# Nanobody design against a RelE/ParE family toxin

The target is a bacterial type II toxin-antitoxin system RelE/ParE family toxin.

Target sequence: MKFGKSDAKRGWDELCRTATANARRAFEVLRAQPCPFPETTRQHRLKGSLRSTTFDGQSYPLWQYEVTSGGRIWYCVDEAKRIVWLLHAGPKHPKATE

Starting nanobody, numbered sequentially along the chain: QVQLVESGGGLVRPGGSLRLSCAASGSISSMDVVGWYRQAPGKQRELVARIFSFIGTEYADSVKGRFTISRDNAKNAVYLQMNSLKPEDTAVYYCNAEKGFWPPKTYWGQGTQVTVSS

Computed backbone of the complex, before any changes:
């Protein structure tokens, strides 16, 4: 797992401080299967304008995992390199309008 | 390939202390998770303590406040300090390390016996 943005690193560290057990569970889930089929309510692709993201010059499906009731992570997956890129961590409604 | 070798096990009286060491042949600093598990006769292997590189440390409820896990990347080692030992802590203790994603690669040591008996 790697951090694609500095605010994702800060948000992840906050989740680890405030919800350590949930952060451990999130890490284990992503290690086992970051892109489940079928999708679940806790782990799924984002929709609409957030359906994909461009990272490092490439377009990826954007995924969300619910760490806590108020905390989410957004990530994309480089399947070839087996890397999960964390792009956001924090409150469940990251600002798509900013 | 990583090899893990435990040491520091032995016989100790109740209330005593032991320090387990785990020496790694490969780089322990590259591991996402390092930890200690134990298995008593007739029981399943259970978590004792784990360190997650990006998260923190997890202890089994039965050892919280008595056991401390640590890692020393420079010495390429993982340690378990066991204080206030009880007969219920008698088991074979295994070092574990995990690296990578879907699936993670898992490495186990051969185990070291800890016996707590009067």
């Amino acid at each position: 797992m790697k951090f694609g943005k500095s605010d994702a690193k800060r948000g992840w560290d906050e989740l680890c401080r405030t919800a350590t057990a949930n952060a451990r569970r999130a890490f284990e889930v992503l290690r086992a299967q970051p892109c489940p089929f079928p999708e679940t309510t806790r782990q799924h692709r984002l929709k609409g304008s957030l359906r994909s993201t461009t990272f490092d010059g490439q377009s990826y499906p954007l995924w969300q995992y619910e760490v806590t009731s108020g905390g989410r992570i957004w990530y994309c997956v480089d399947e070839a390199k087996r890397i999960v890129w964390l792009l956001h961590a924090g409150p469940k409604h990251p600002k798509a309008t900013e | 390939q990583v090899q893990l070798v435990e040491s520091g096990g032995g016989l100790v009286r109740p209330g005593g202390s032991l320090r387990l060491s785990c020496a790694a042949s490969g780089s322990i600093s590259s591991m996402d998770v390092v930890g200690w598990y134990r298995q008593a006769p007739g029981k399943q292997r259970e978590l004792v303590a784990r360190i997650f590189s990006f998260i923190g440390t997890e202890y089994a409820d039965s050892v919280k406040g008595r056991f401390t896990i640590s890692r020393d990347n420079a010495k390429n080692a993982v340690y378990l300090q066991m204080n206030s030992l009880k007969p219920e802590d008698t088991a074979v203790y295994y070092c574990n390390a995990e690296k990578g994603f879907w699936p993670p690669k898992t490495y186990w040591g051969q185990g070291t016996q800890v016996t707590v008996s009067s």

All structures and binding outcomes here are computed, not measured.

## Round 1: D32P

D32P is called far worse for predicted binding than the parent, our starting design. In CDR1, D32 rests against target F27, but the proline variant has no reliable modelled placement. Proline restricts the backbone and lacks an amide hydrogen, which may distort the loop.

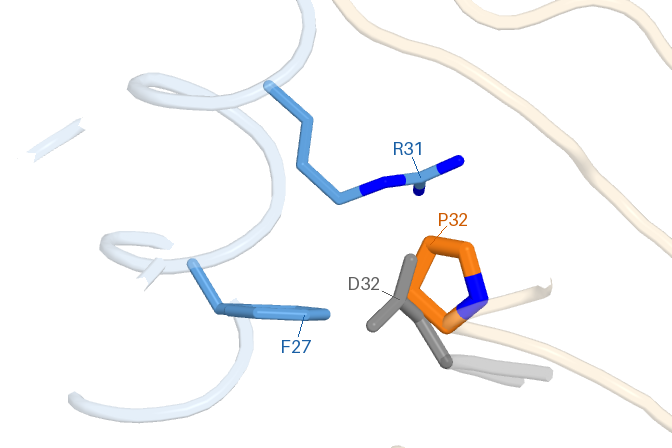
D32P near target F27 and R31, with the old side chain gray, the new one orange and target residues blue. Only one of the repeated predictions is pictured each time, with dashes for its possible hydrogen bonds; the description keeps to bonds found in a majority of the models.

## Round 2: P104L

P104L, in CDR3, is predicted to disfavor binding. Proline contacts target R31, while leucine also reaches A32, and binder W102 gains a hydrogen bond to target E79. These gains do not explain the decline; perhaps the loop benefits from proline's rigidity.

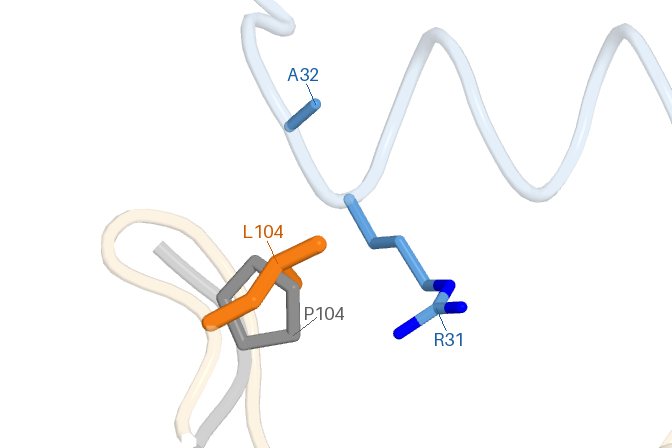
P104L beside target R31 and A32.

## Round 3: P103E

Next comes P103E, predicted to reduce binding sharply. This CDR3 proline only grazes target R31 and R82. Glutamate might seem suited to those arginines, yet no dependable pose emerges, suggesting that loop shape matters more here than charge pairing.

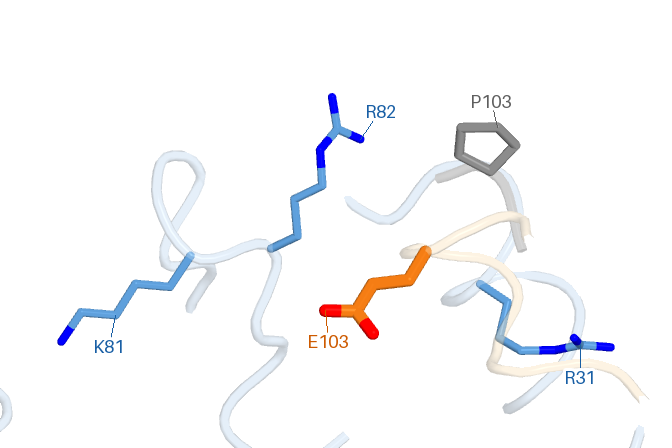
P103E overlaid on the parent's pose, near target R31, K81 and R82.

## Round 4: E98L+W102E

The E98L+W102E variant is expected to bind much less strongly. In the parent's CDR3, E98 forms a salt bridge with target R31. W102 lies against target P34, V77, R82 and V84, with backbone hydrogen bonds to R31 and R82. The variant cannot be placed reliably. Losing the salt bridge or putting charge on a largely nonpolar patch could each be responsible.

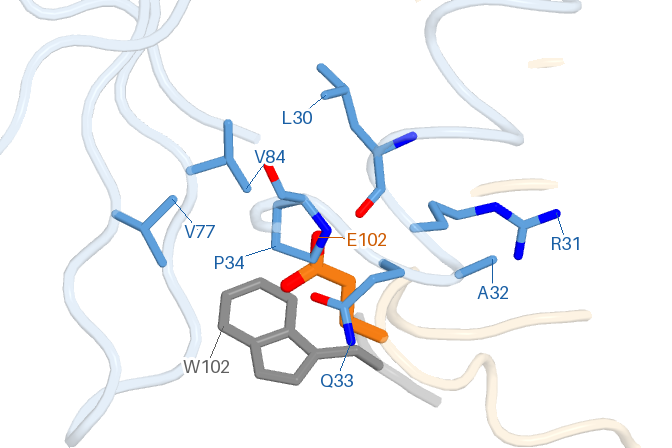
W102E overlaid on the parent's pose, near target R31, P34, V77 and V84.

## Round 5: K99E+F101I

K99E+F101I versus the parent: a large predicted advantage to the parent. In CDR3, K99 has no lasting target contact, whereas F101 nestles among target M1, F27, L30, R31 and V84. The variant's pose is uncertain. Isoleucine may fill the ring's space poorly, but the charge reversal could also contribute.

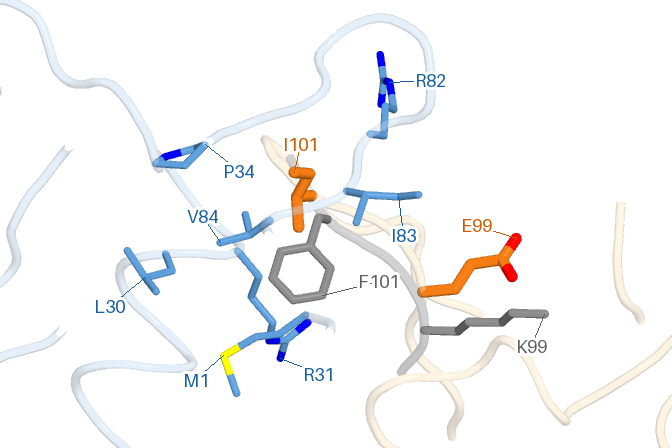
K99E+F101I near target M1, L30, R31 and V84.

## Round 6: F52Y+P103D

The binder carrying F52Y+P103D falls far below the parent in predicted binding. F52, in CDR2, meets target R24, F27 and E28, and the variant finds no convincing pose. The added hydroxyl may crowd that surface, although an acidic replacement for P103 was already damaging alone in round 3.

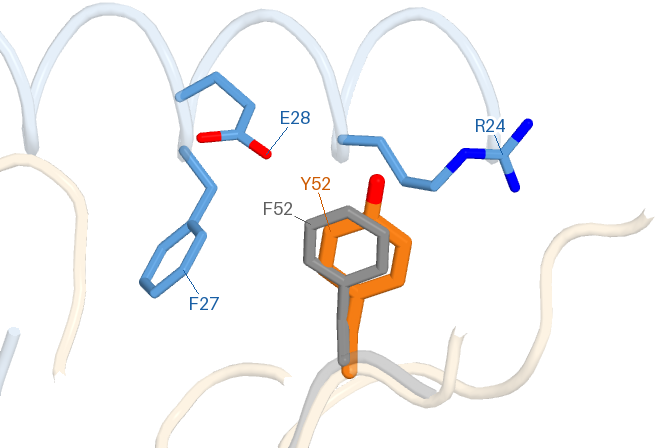
F52Y overlaid on the parent's pose, near target R24, F27 and E28.

## Round 7: I55W

For I55W, the predicted call is far worse. I55, in CDR2, fits between target W12, C16, R24 and F27, all on helices. With tryptophan, the complex is no longer modelled reliably. The site probably has too little room for so large a ring system.

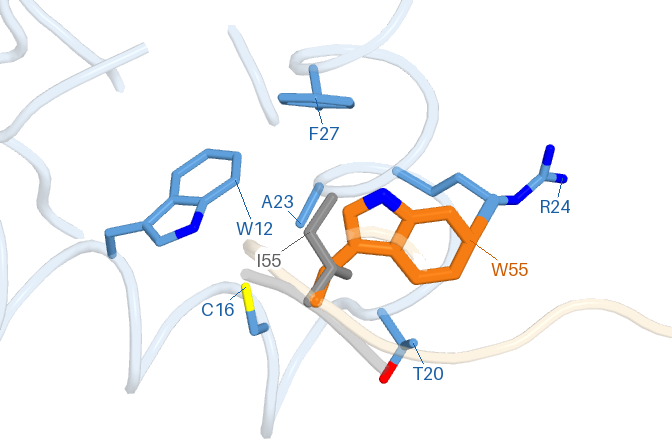
I55W among target W12, C16, R24 and F27.

## Round 8: F52I+E58Q

F52I+E58Q, within CDR2, is predicted to favor binding and becomes the parent. I52 keeps contact with target R24 and F27 but leaves E28. Q58 still touches R24, without glutamate's salt bridge. Binder V33 replaces D32 against target F27, and binder E98 no longer sits close to the like-charged target E28. A better fit or less repulsion may help, but neither substitution can be credited alone.

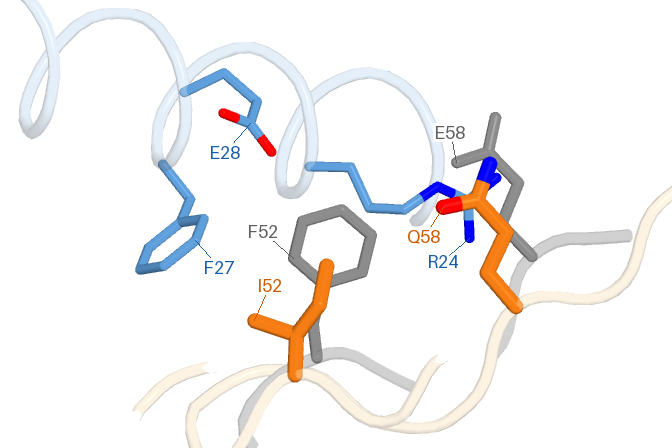
F52I+E58Q beside target R24, F27 and E28.

## Round 9: I52L

We turn to I52L, predicted to reduce binding. Leucine keeps target F27 but loses R24, and binder W102 loses contact with target V84. The two side chains are isomers, so isoleucine's branching near the backbone may be what suits this site.

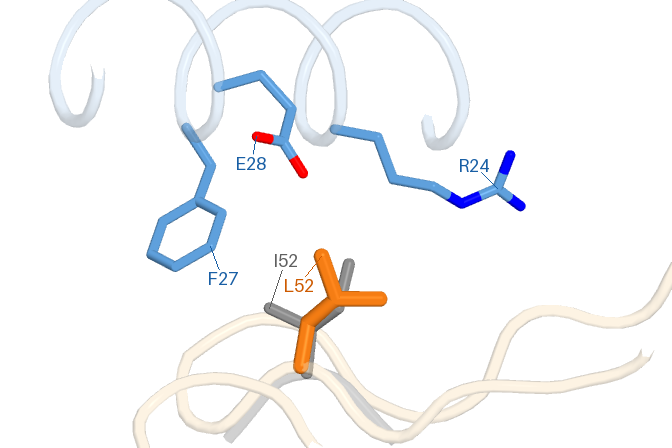
I52L beside target R24, F27 and E28.

## Round 10: F101Y

The F101Y variant is expected to bind more strongly and is carried forward. The ring stays against target M1, L30 and R31, gives up F27 and V84, and gains a hydrogen bond to the M1 backbone. Tyrosine's hydroxyl plausibly supplies a polar anchor while preserving aromatic bulk. Binder W102 also hydrogen-bonds to target E79, though that bond accompanied a decline in round 2.

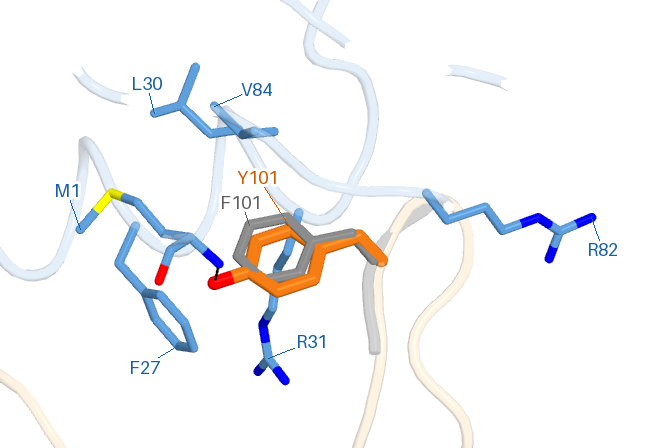
F101Y among target M1, F27, L30, R31 and V84.

## Round 11: F54R+I55T

F54R+I55T against the parent: the prediction heavily favors the parent. In CDR2, F54 touches target M1, W12 and F27 and makes a backbone hydrogen bond to W12, while I55 fills the adjoining site. No credible pose results. Both substitutions put polar groups on a largely hydrophobic surface, so either could be at fault.

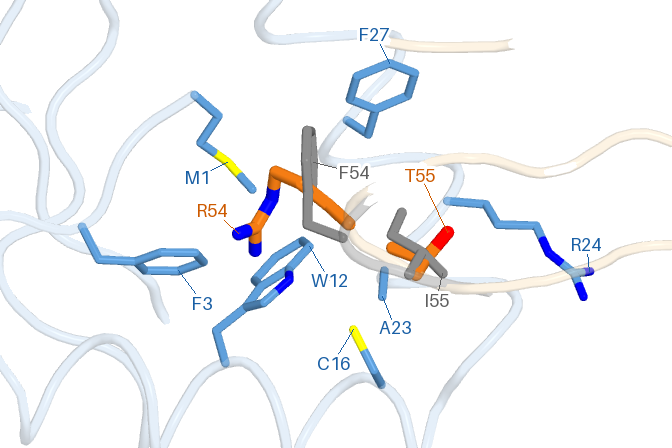
F54R+I55T overlaid on the parent's pose, near target M1, W12, C16 and F27.

## Round 12: R50N

The binder with R50N greatly underperforms the parent in predicted binding. R50, in CDR2, forms a salt bridge with target E28, whereas the shorter, neutral asparagine holds no stable contact. The bridge appears to outweigh both R50's closeness to the positive target R31 and the variant's new hydrogen bond from binder Q58 to target R24.

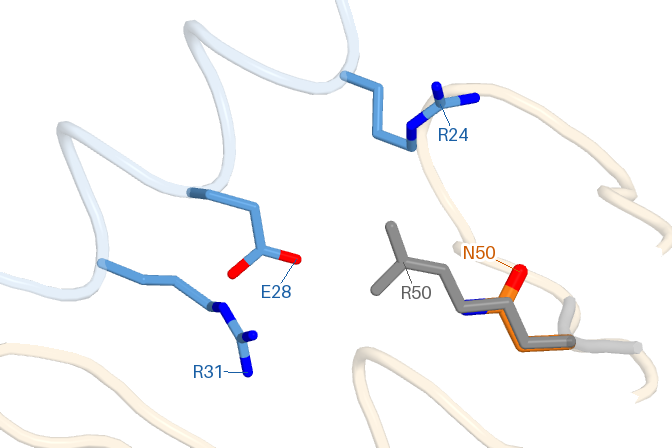
R50N near target R24, E28 and R31.

## Round 13: D32N+E98D

D32N+E98D is called far worse for predicted binding, and the pose shifts. D32 only brushed target F27; N32 now meets W74 and hydrogen-bonds to the K92 backbone. D98 hydrogen-bonds to target S49 in place of E98's bridge to R31, and binder Y101 loses target M1. Aspartate may be too short for the original bridge, but its effect cannot be separated from that of D32N.

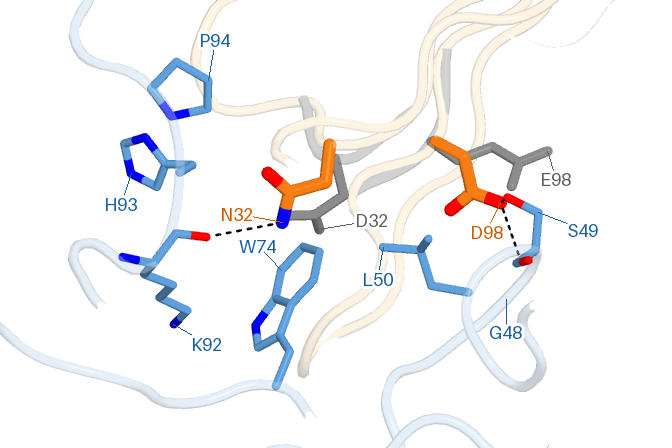
D32N+E98D with the parent overlaid on the new pose, near target S49, W74 and K92.

## Round 14: F54V

F54V, in CDR2, favors binding in the prediction and joins the parent. Valine gives up the ring's packing with target M1 and W12 but retains F27 and the backbone hydrogen bond to W12. Binder I55 now also reaches target A23, suggesting that a smaller neighbor lets the loop settle more snugly.

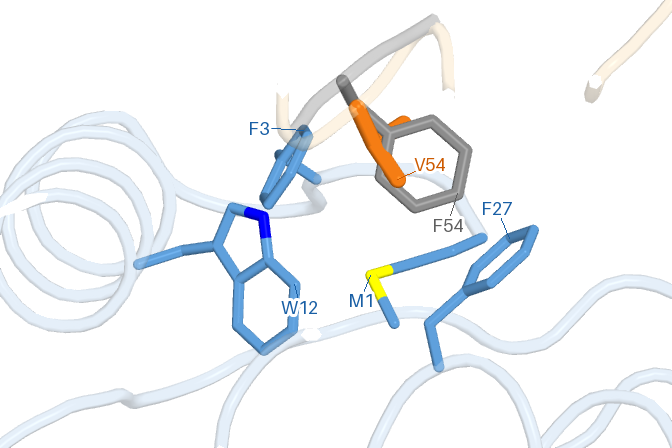
F54V near target M1, F3, W12 and F27.

## Round 15: I52L

We revisit I52L in the updated parent, and it is predicted to reduce binding. Either residue now contacts only target F27. With leucine, binder V33 loses target F27 and binder I55 loses target A23. New backbone hydrogen bonds, from binder G100 to target R31 and binder Y101 to target R82, apparently fail to compensate. Isoleucine may help position its neighbors.

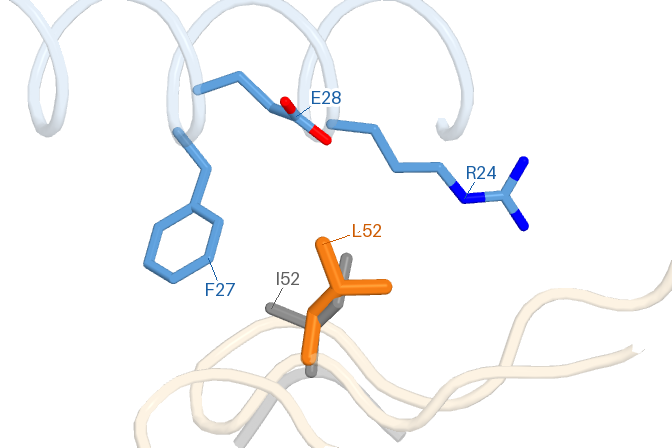
I52L near target R24, F27 and E28.

## Round 16: I55L+Y101P

The I55L+Y101P variant is expected to bind far less strongly. L55 keeps target C16, A23 and R24 but loses W12 and F27. P101 touches target R31 and R82, with a backbone hydrogen bond to R82, but gives up tyrosine's anchor at M1 and its contacts with L30 and V84. Both loops lose hydrophobic packing, and either loss could matter.

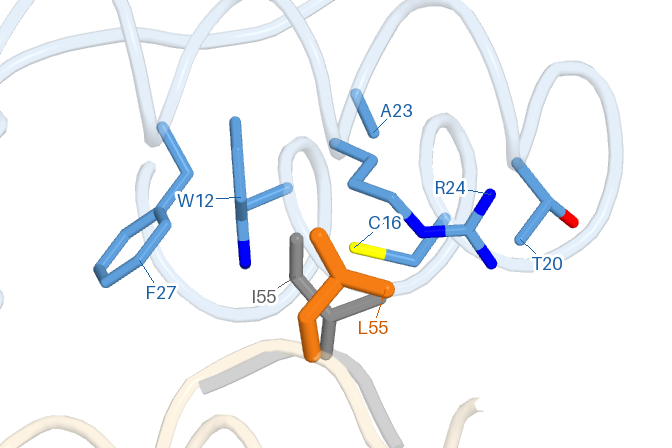
I55L among target W12, C16, A23, R24 and F27.

## Round 17: I52R

I52R versus the parent: the predicted advantage goes to the parent by a wide margin. Isoleucine's contact with target F27 gives way to an unresolved pose. A long, positive side chain probably fits poorly between that ring and the positive target R24.

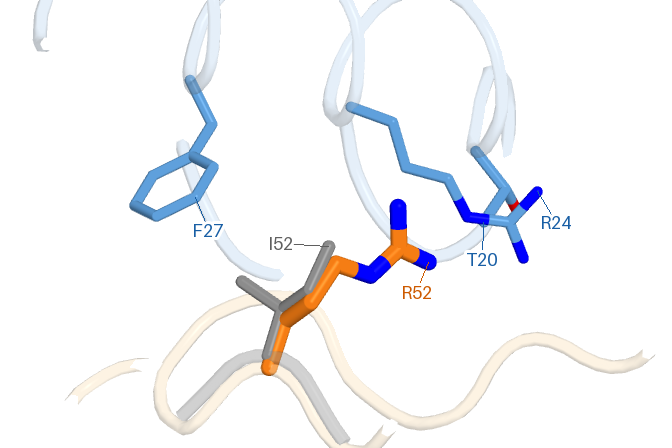
I52R overlaid on the parent's pose, near target T20, R24 and F27.

## The resulting design

The best design carries F52I+F54V+E58Q+F101Y. It is predicted to bind far better than the start, and its interface is modelled with confidence.

Final sequence: QVQLVESGGGLVRPGGSLRLSCAASGSISSMDVVGWYRQAPGKQRELVARIISVIGTQYADSVKGRFTISRDNAKNAVYLQMNSLKPEDTAVYYCNAEKGYWPPKTYWGQGTQVTVSS

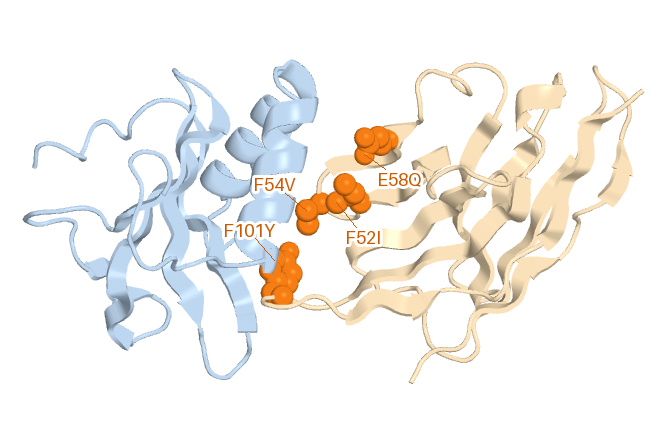
The final complex, with the target pale blue, the binder pale orange and side chains that differ from the start as orange spheres.

## What this target wants

The predictions favor compact, beta-branched hydrophobic side chains around target F27 and W12: binder I52, V54 and I55, with V33 alongside. In CDR3 they favor aromatics, with Y101 anchored to the target M1 backbone and W102 covering target P34, V77 and V84. The evidence for W102 comes from its contacts and a paired substitution.

They also favor keeping the salt bridges from binder R50 to target E28 and, less directly tested, from binder E98 to target R31. Neutral Q58 is compatible with target R24, so that bridge seems dispensable.

The predictions argue against leucine or arginine at binder position 52, tryptophan at 55, proline at 32, and replacing the prolines at 103 and 104. Extra contacts alone are a poor guide; the favored designs appear to preserve loop shape and fit it closely to the target.